The target was a DUF3850 domain-containing protein from Rosenbergiella, possibly a single domain of it.

Target sequence (residues cited without a prefix): MAVIHELKINPEYFVEVKDGRKKAELRKADREFLRGDYLLLREWNGYRFDRQLPVKVTHILPVRDFIPGGDDWVIMSFRMVTLDDISEIISAKVNDAGESL

Starting antibody Fv (heavy chain H: and light chain L:, each numbered sequentially): VH: EVQLVESGGGLVQPGGSLRLSCAASGYTNKNEDAHWVRQAPGKGLEWVARVNLSTGATSYNQKFKGRFTLSVDNSKNTAYLQMNSLRAEDTAVYYCARNFFEWWGQGTLVTVSS VL: DIQMTQSPSSLSASVGDRVTITCRSSQSFLDSNGFTIIHWYQQKPGKAPKLLIYTLYSLASGVPSRFSGSGSGTDFTLTISSLQPEDFATYFCSQYYGGTLTFGQGTKVEIK

Co-folded model of the target and the binder:
């Protein structure tokens, strides 16, 4: 069952994701991120949230395997959601996945 | 390629009933919802209801207050809209839509008139 | 109850014009698990609606890049950067939230 993770993102990076140039995020794994999960990227300008954009995680690279000191970090590759993905997200929300952030 | 075909529309007197069908052909997503949307002559779009084709879970526009009921026949890849206690204001073209509104049928006209 | 209000209700424009249509939601839906799911549709007389934009920004398959979606909070916009003859139609927005869907009332784009 897919999970939706809300993540803050700076405006300059948000634009790069929206325009299809940025397809990965480096994040501290402070929660379990899995392939097939969704990231809801929320544009944060330092004062308030503005735009939001869903993406689907396609791959997770643990940084610890490559870099000393990377124990808590992952690189998540992602793609833009499709209409099929939106249908899945809506069904999961209707079924109440009940997951805390 | 998915094709959606609505059927079951026609002329009915006030208080009557009709059952609309939306049959799909081609590959479909198993977790897909089927939606019904209506449009009165010269008016805008109005969402009626949805049903999940795998689970049978439904959501309805409260405007219709249980007069309309959705069901599915997964063996036929078909969703049904049962409309009861029809009124003149229910006169509309009824569309089905799937894959979150990517695919629409041609619509079926329901006319409720004396 | 969510209401979606489109403006304008109709407009007249010439080929090549930049056209902007606005949808306003009666409520903001920035909850912890909620997407703001805004779609835009085109409808020509006698035809079913056609999806143009899904989830605020994304072009549906086969939709030309002159169409774009924008907005946040309660205010959402469809833009046609350079109007073409095939773009004279009625346009609708919709919002999905909480298992329900609401359409805007439509905007008719006519030849000036």

All structures and binding effects here were predictions drawn from computer models, not measurements.

The first design swapped N to T at position L:33 and Y to Q at position L:96, and the modelled interface deteriorated. In CDR-L1, L:N33 had only grazed the target's E6 and K93, and threonine kept no steady contact. In CDR-L3, L:Y96 had rested against the target's I90, which glutamine hardly reached. Losing an aromatic ring beside a hydrophobic residue was a plausible cause, though neither swap was tested alone.

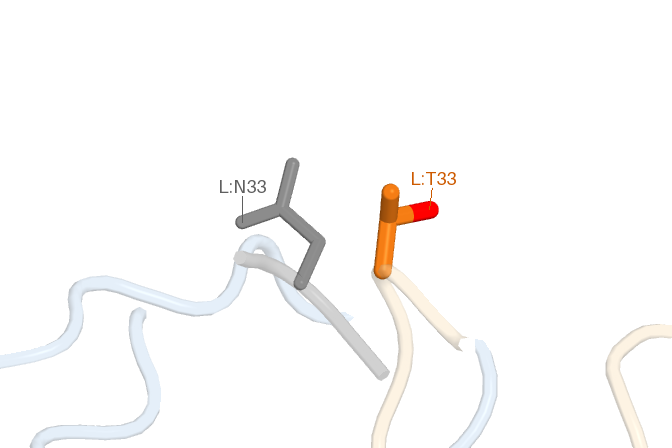
N to T at L:33, with the old binder laid onto the new pose, the old side chain gray, the new one orange, and no target residue (blue in these close-ups) near enough to draw. Dashes in these pictures mark polar contacts in a single prediction; a bond that most other predictions lack is treated as absent in the text.

Swapping I to V at position L:37 along with Y to P at position L:96 also made the modelled interface deteriorate. Both original side chains had packed against the target's I90, and their smaller replacements probably covered it less well. The variant could not be placed reliably on the target, so its contacts remained unknown.

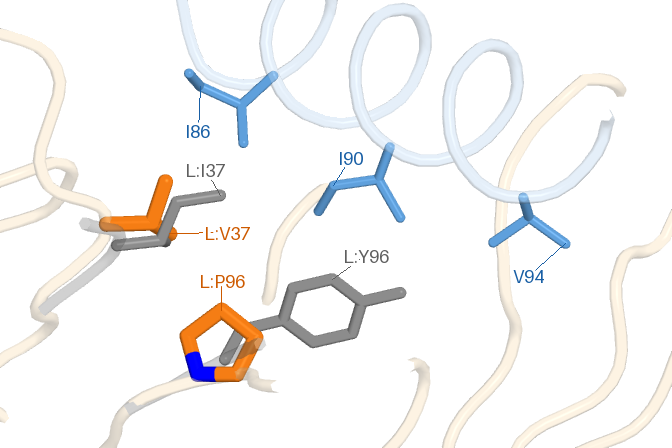
I to V at L:37 and Y to P at L:96, laid onto the earlier pose beside target I86, I90 and V94.

With F to V at position H:100 and S to R at position L:32, the modelled interface deteriorated. The CDR-H3 phenylalanine had lain across the target's L83, I86 and I90. Valine kept L83 and I86 and touched S87, but fell short of I90. Neither residue at L:32 held a steady contact, which made the lost hydrophobic reach the likelier explanation.

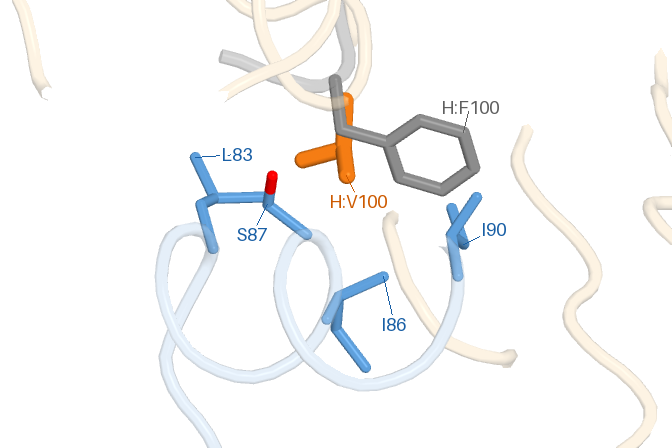
F to V at H:100, with target L83, I86, S87 and I90.

A lone swap of Y to V at position L:54 made the modelled interface deteriorate sharply. Although a framework residue, L:Y54 had leaned on the target's L83. Valine is hydrophobic but much shorter, and it left no dependable pose, suggesting that hydrophobicity alone was not enough here.

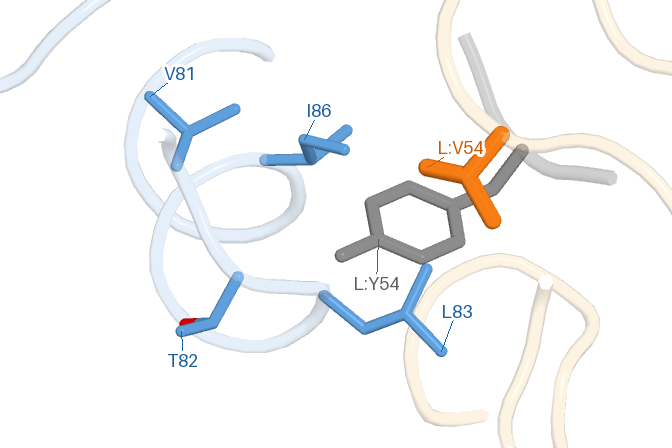
Y to V at L:54, with target V81, T82, L83 and I86.

The next design combined S to A at position L:32 with Y to P at position L:54, and the modelled interface again deteriorated greatly, with no trustworthy pose. L:S32 had no stable contact to lose. Proline removed the ring that met the target's L83 and may also have strained the backbone.

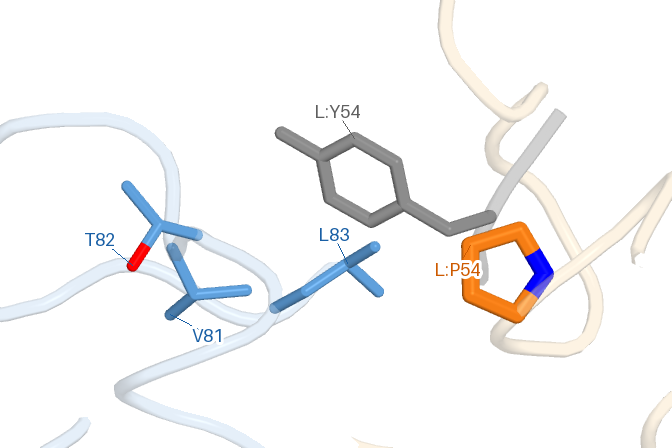
Y to P at L:54, with target V81, T82 and L83.

After a swap of Y to K at position L:54, the modelled interface deteriorated severely, and the binder's placement was once more uncertain. Lysine has length, but offers a flexible, charged chain where the target's L83 had met a flat ring. All three replacements pointed to a need for tyrosine's broad surface, and the starting design remained the current lead.

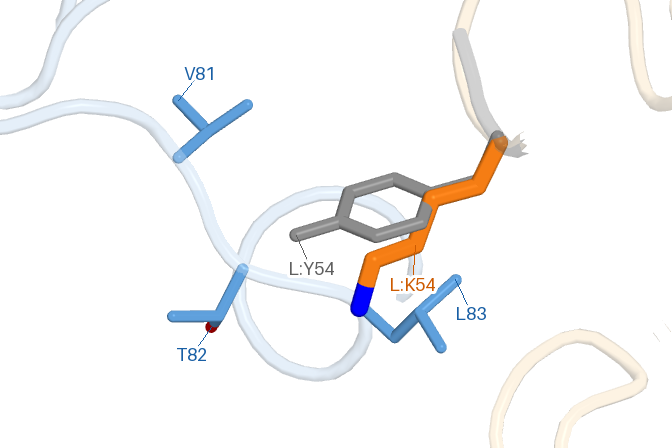
Y to K at L:54, laid onto the earlier pose beside target V81, T82 and L83.

Two lysine swaps, N to K at position H:31 and S to K at position L:32, left the modelled interface about the same. CDR-H1 lost the backbone hydrogen bond from H:31 to the target's S91, while neighbouring H:K30 gained a salt bridge to D84 and L:K32 settled against E6. These gains and losses may have cancelled.

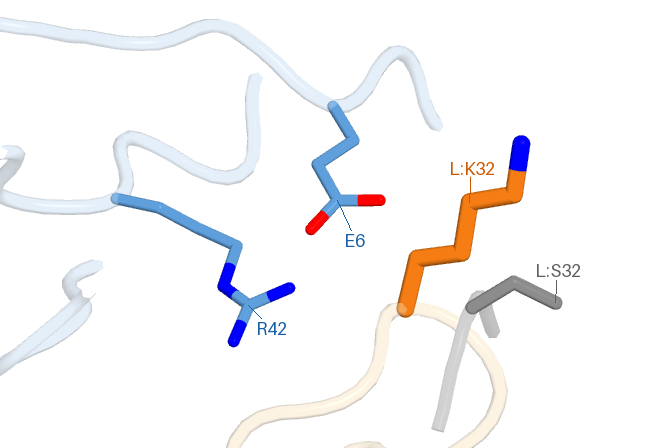
S to K at L:32, with target E6 and R42.

Swapping N to H at position H:52 made no real difference to the modelled interface. In CDR-H2, asparagine had only brushed the target's S91, and histidine packed against it. Closer contact with one small polar residue apparently added little.

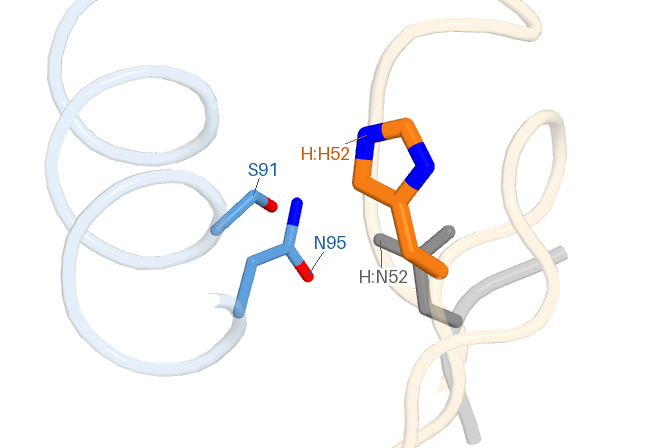
N to H at H:52, with target S91 and N95.

For N to K at position H:52 together with S to K at position L:32, the modelled interface held level. H:K52 turned a faint contact with the target's S91 into a hydrogen bond, and L:K32 just reached R42, a like charge. An exposed hydrogen bond often gains little because water can serve equally well. Neither swap was kept.

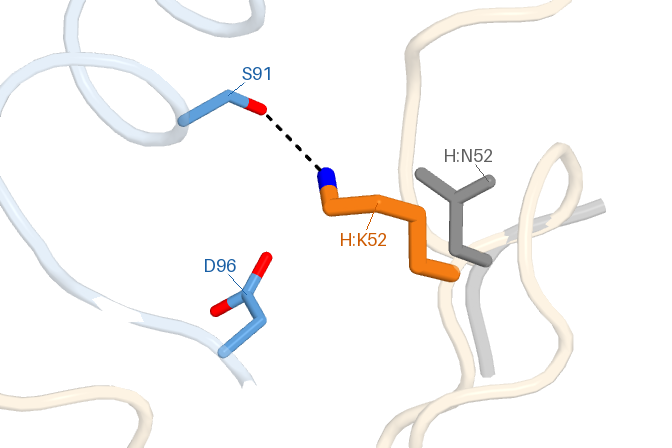
N to K at H:52, with target S91 and D96.

When G to D at position L:34 was tried alone, the modelled interface improved. Glycine had made only glancing contact with the target's Q52 and K93. Aspartate packed against K93 and formed a salt bridge with it, and L:Y96 also reached V94. Supplying an opposite charge where there had been no side chain probably explained the gain. This design became the current lead.

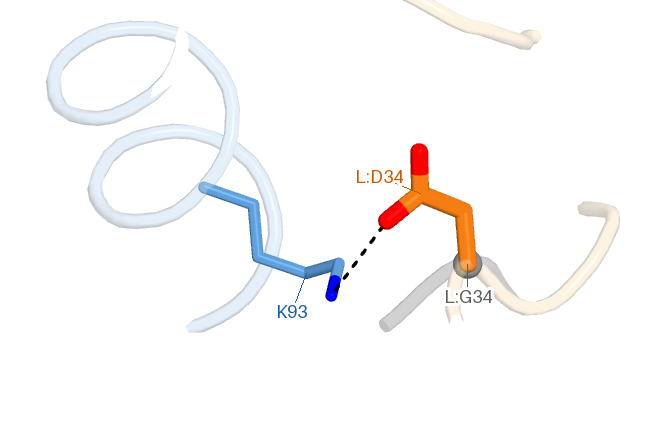
G to D at L:34, with target K93.

A swap of N to F at position H:29 left the modelled interface essentially unchanged. Neither side chain engaged the target consistently, so the added ring seemed to have nothing to bury itself against. It was not carried forward.

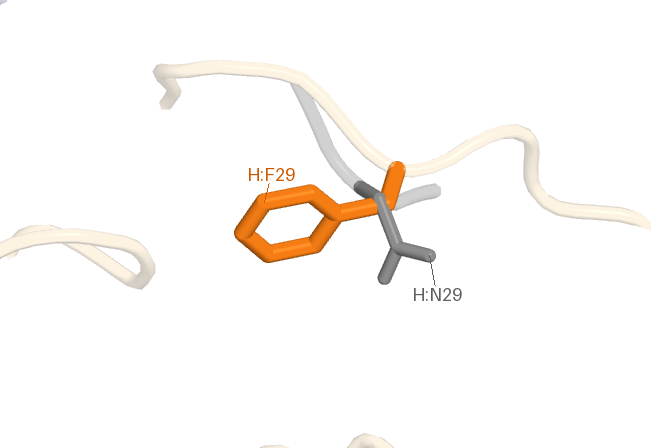
N to F at H:29, with no target residue near enough to draw.

The following design paired N to Y at position H:31 with F to P at position L:35, and the modelled interface improved. H:N31 had only skimmed S91 in the current lead, whereas tyrosine lay along the target's helix at S87, E88 and S91. L:P35 kept phenylalanine's contacts with L40, P54 and I89, giving up I86.

Hydrogen bonds also appeared from H:N29 to D84, H:N52 to S91 and L:T36 to Q52. H:E102 no longer sat close to the like-charged D84, though L:Y96 lost V94. Wider helix coverage and a stiffer CDR-L1 could each have helped, and both swaps entered the current lead.

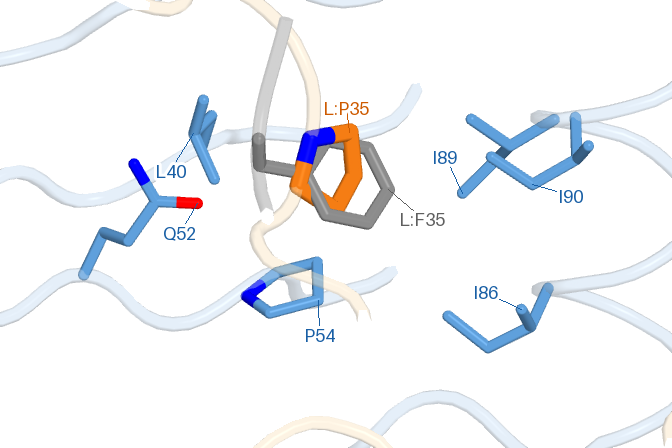
F to P at L:35, with target L40, Q52, P54, I86, I89 and I90.

With D to S at position L:34 and T to Y at position L:36, the modelled interface stayed much as it was. Serine gave up the salt bridge to the target's K93 but made a backbone hydrogen bond with Q52. L:Y36 still packed against Q52, without threonine's hydrogen bonds. H:Y31 picked up K93, while H:N52 and L:Y54 lost hydrogen bonds to S91 and the V81 backbone. The contacts did not fully explain why these losses were tolerated.

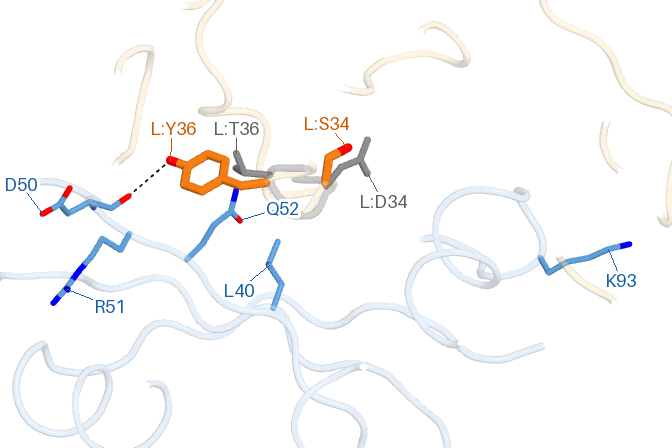
D to S at L:34 and T to Y at L:36, with target L40, D50, R51, Q52 and K93.

Swapping Y to K at position H:31 and P to I at position L:35 produced no clear change in the modelled interface. Lysine traded the ring's packing along the target's helix for a backbone hydrogen bond to S91, and H:N29 lost its bond to D84. Isoleucine kept P54 and I89 and exchanged L40 for I86, so its hydrophobic bulk may have compensated. The current lead stayed in place.

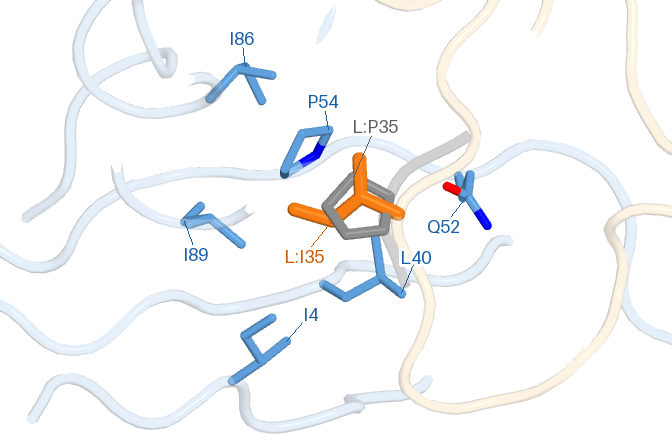
P to I at L:35, with target I4, L40, Q52, P54, I86 and I89.

The modelled interface deteriorated when Y to N at position H:31 was combined with H to L at position L:39. Asparagine, like lysine, offered a backbone hydrogen bond to the target's S91 in place of broad packing, and L:L39 lost histidine's faint touch on L83. H:F100 gained L83, but H:N29 let go of D84, and L:P35 of P54 and I89. Thinner contact in both chains probably mattered, though neither swap could be singled out.

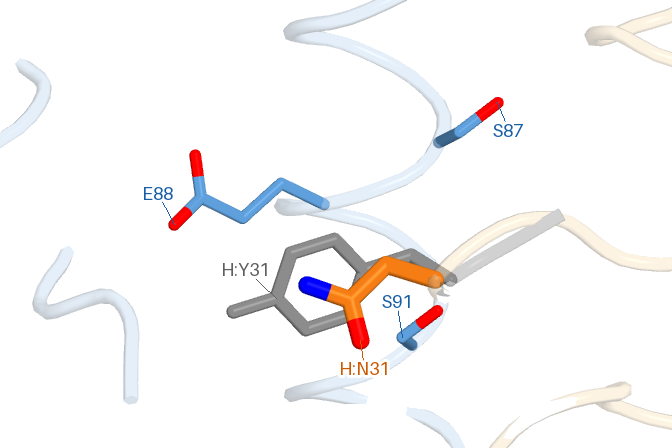
Y to N at H:31, with target S87, E88 and S91.

Another design swapped N to F at position H:52 and N to G at position L:33, and the modelled interface improved. Phenylalanine replaced a hydrogen bond to the target's S91 with packing across I90, S91 and V94, reaching hydrophobic residues that histidine and lysine had not. L:G33, like asparagine, touched the target only lightly, but may have let CDR-L1 resettle.

L:D31 gained a salt bridge to R42, and a backbone hydrogen bond to Q52 shifted from L:T36 to L:D34, although H:E102 was again close to D84. The two contributions could not be separated, and both swaps joined the current lead.

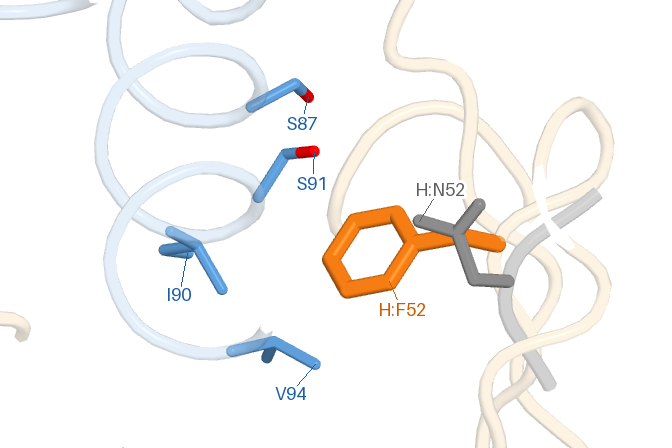
N to F at H:52, with target S87, I90, S91 and V94.

On its own, S to P at position L:32 caused the modelled interface to deteriorate. Serine had no lasting contact, and proline merely grazed the target's E6 and R42. L:G33 gained backbone hydrogen bonds to E6 and K93, but the salt bridge from L:D31 to R42 disappeared, as did the bond from H:N29 to D84. Proline's restricted backbone probably reshaped the loop unfavorably.

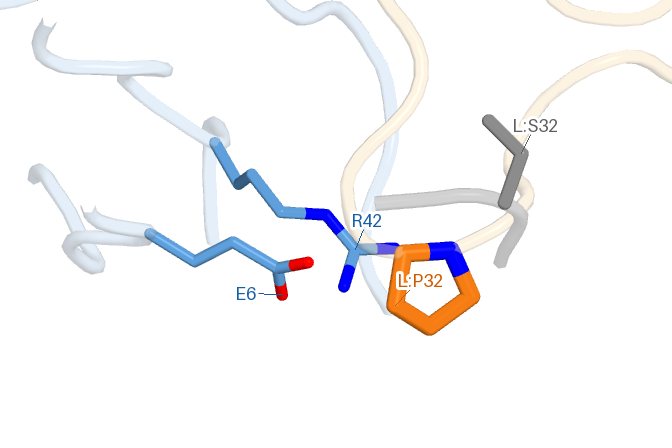
S to P at L:32, with target E6 and R42.

Combining N to F at position H:29 with D to E at position H:33 left the modelled interface roughly level. Phenylalanine still packed against the target's D84 but could not keep asparagine's hydrogen bond, and H:Y27 lost its bond there too. The longer glutamate turned a slight touch on S87 into a hydrogen bond, and H:E102 was no longer close to D84. These changes seemed to balance, and neither swap was kept.

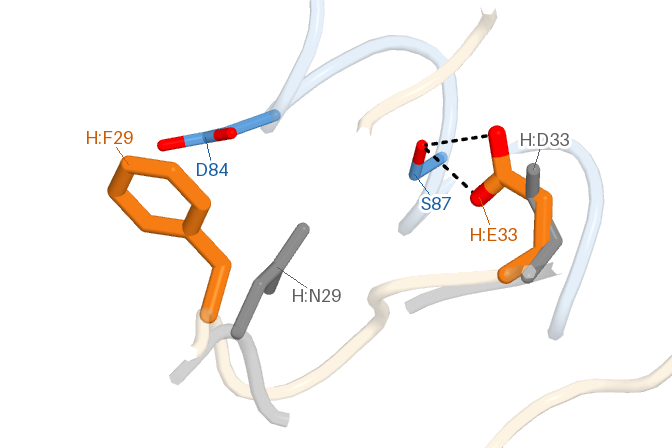
N to F at H:29 and D to E at H:33, with target D84 and S87.

The best design overall therefore carried H:Y31, H:F52, L:G33, L:D34 and L:P35. Its modelled interface was confidently predicted and greatly improved over the start.

Best design: VH: EVQLVESGGGLVQPGGSLRLSCAASGYTNKYEDAHWVRQAPGKGLEWVARVFLSTGATSYNQKFKGRFTLSVDNSKNTAYLQMNSLRAEDTAVYYCARNFFEWWGQGTLVTVSS VL: DIQMTQSPSSLSASVGDRVTITCRSSQSFLDSGDPTIIHWYQQKPGKAPKLLIYTLYSLASGVPSRFSGSGSGTDFTLTISSLQPEDFATYFCSQYYGGTLTFGQGTKVEIK

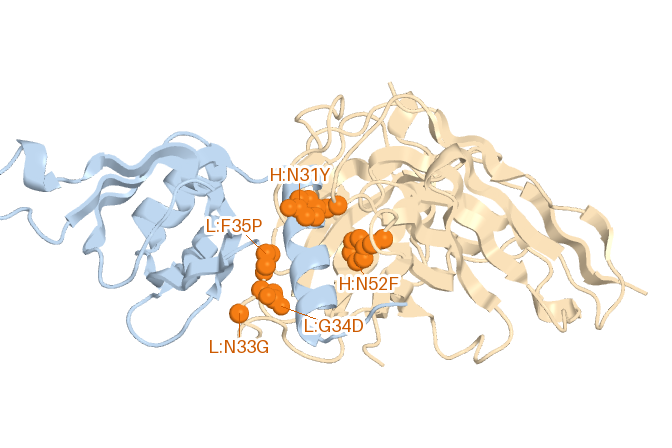
The whole final complex, with the target pale blue, the binder pale orange and side chains that differ from the start as orange spheres.

The predictions favored broad, largely aromatic coverage of the target's helical face from L83 to V94. Tyrosine at L:54, against T82 and L83 and hydrogen-bonded to the V81 backbone, was the clearest requirement. H:F100, L:I37 and L:Y96 surrounded I90, with H:F52 extending the cover to V94 and H:Y31 lying along S87, E88 and S91. L:35 accepted proline or isoleucine against P54 and I89.

Around that core, the models favored acidic residues at L:34 and L:31 facing the target's K93 and R42, though the K93 bridge was dispensable in one combination. Hydrogen-bond donors at H:27, H:29 and H:99 met D84, while L:T36, L:Y57 and L:S72 held the target's strand from D50 to L53. The predictions argued against replacing L:Y54, shrinking the side chains around I90 or putting proline at L:32, and showed little reward for polar swaps at H:52 that reached only S91.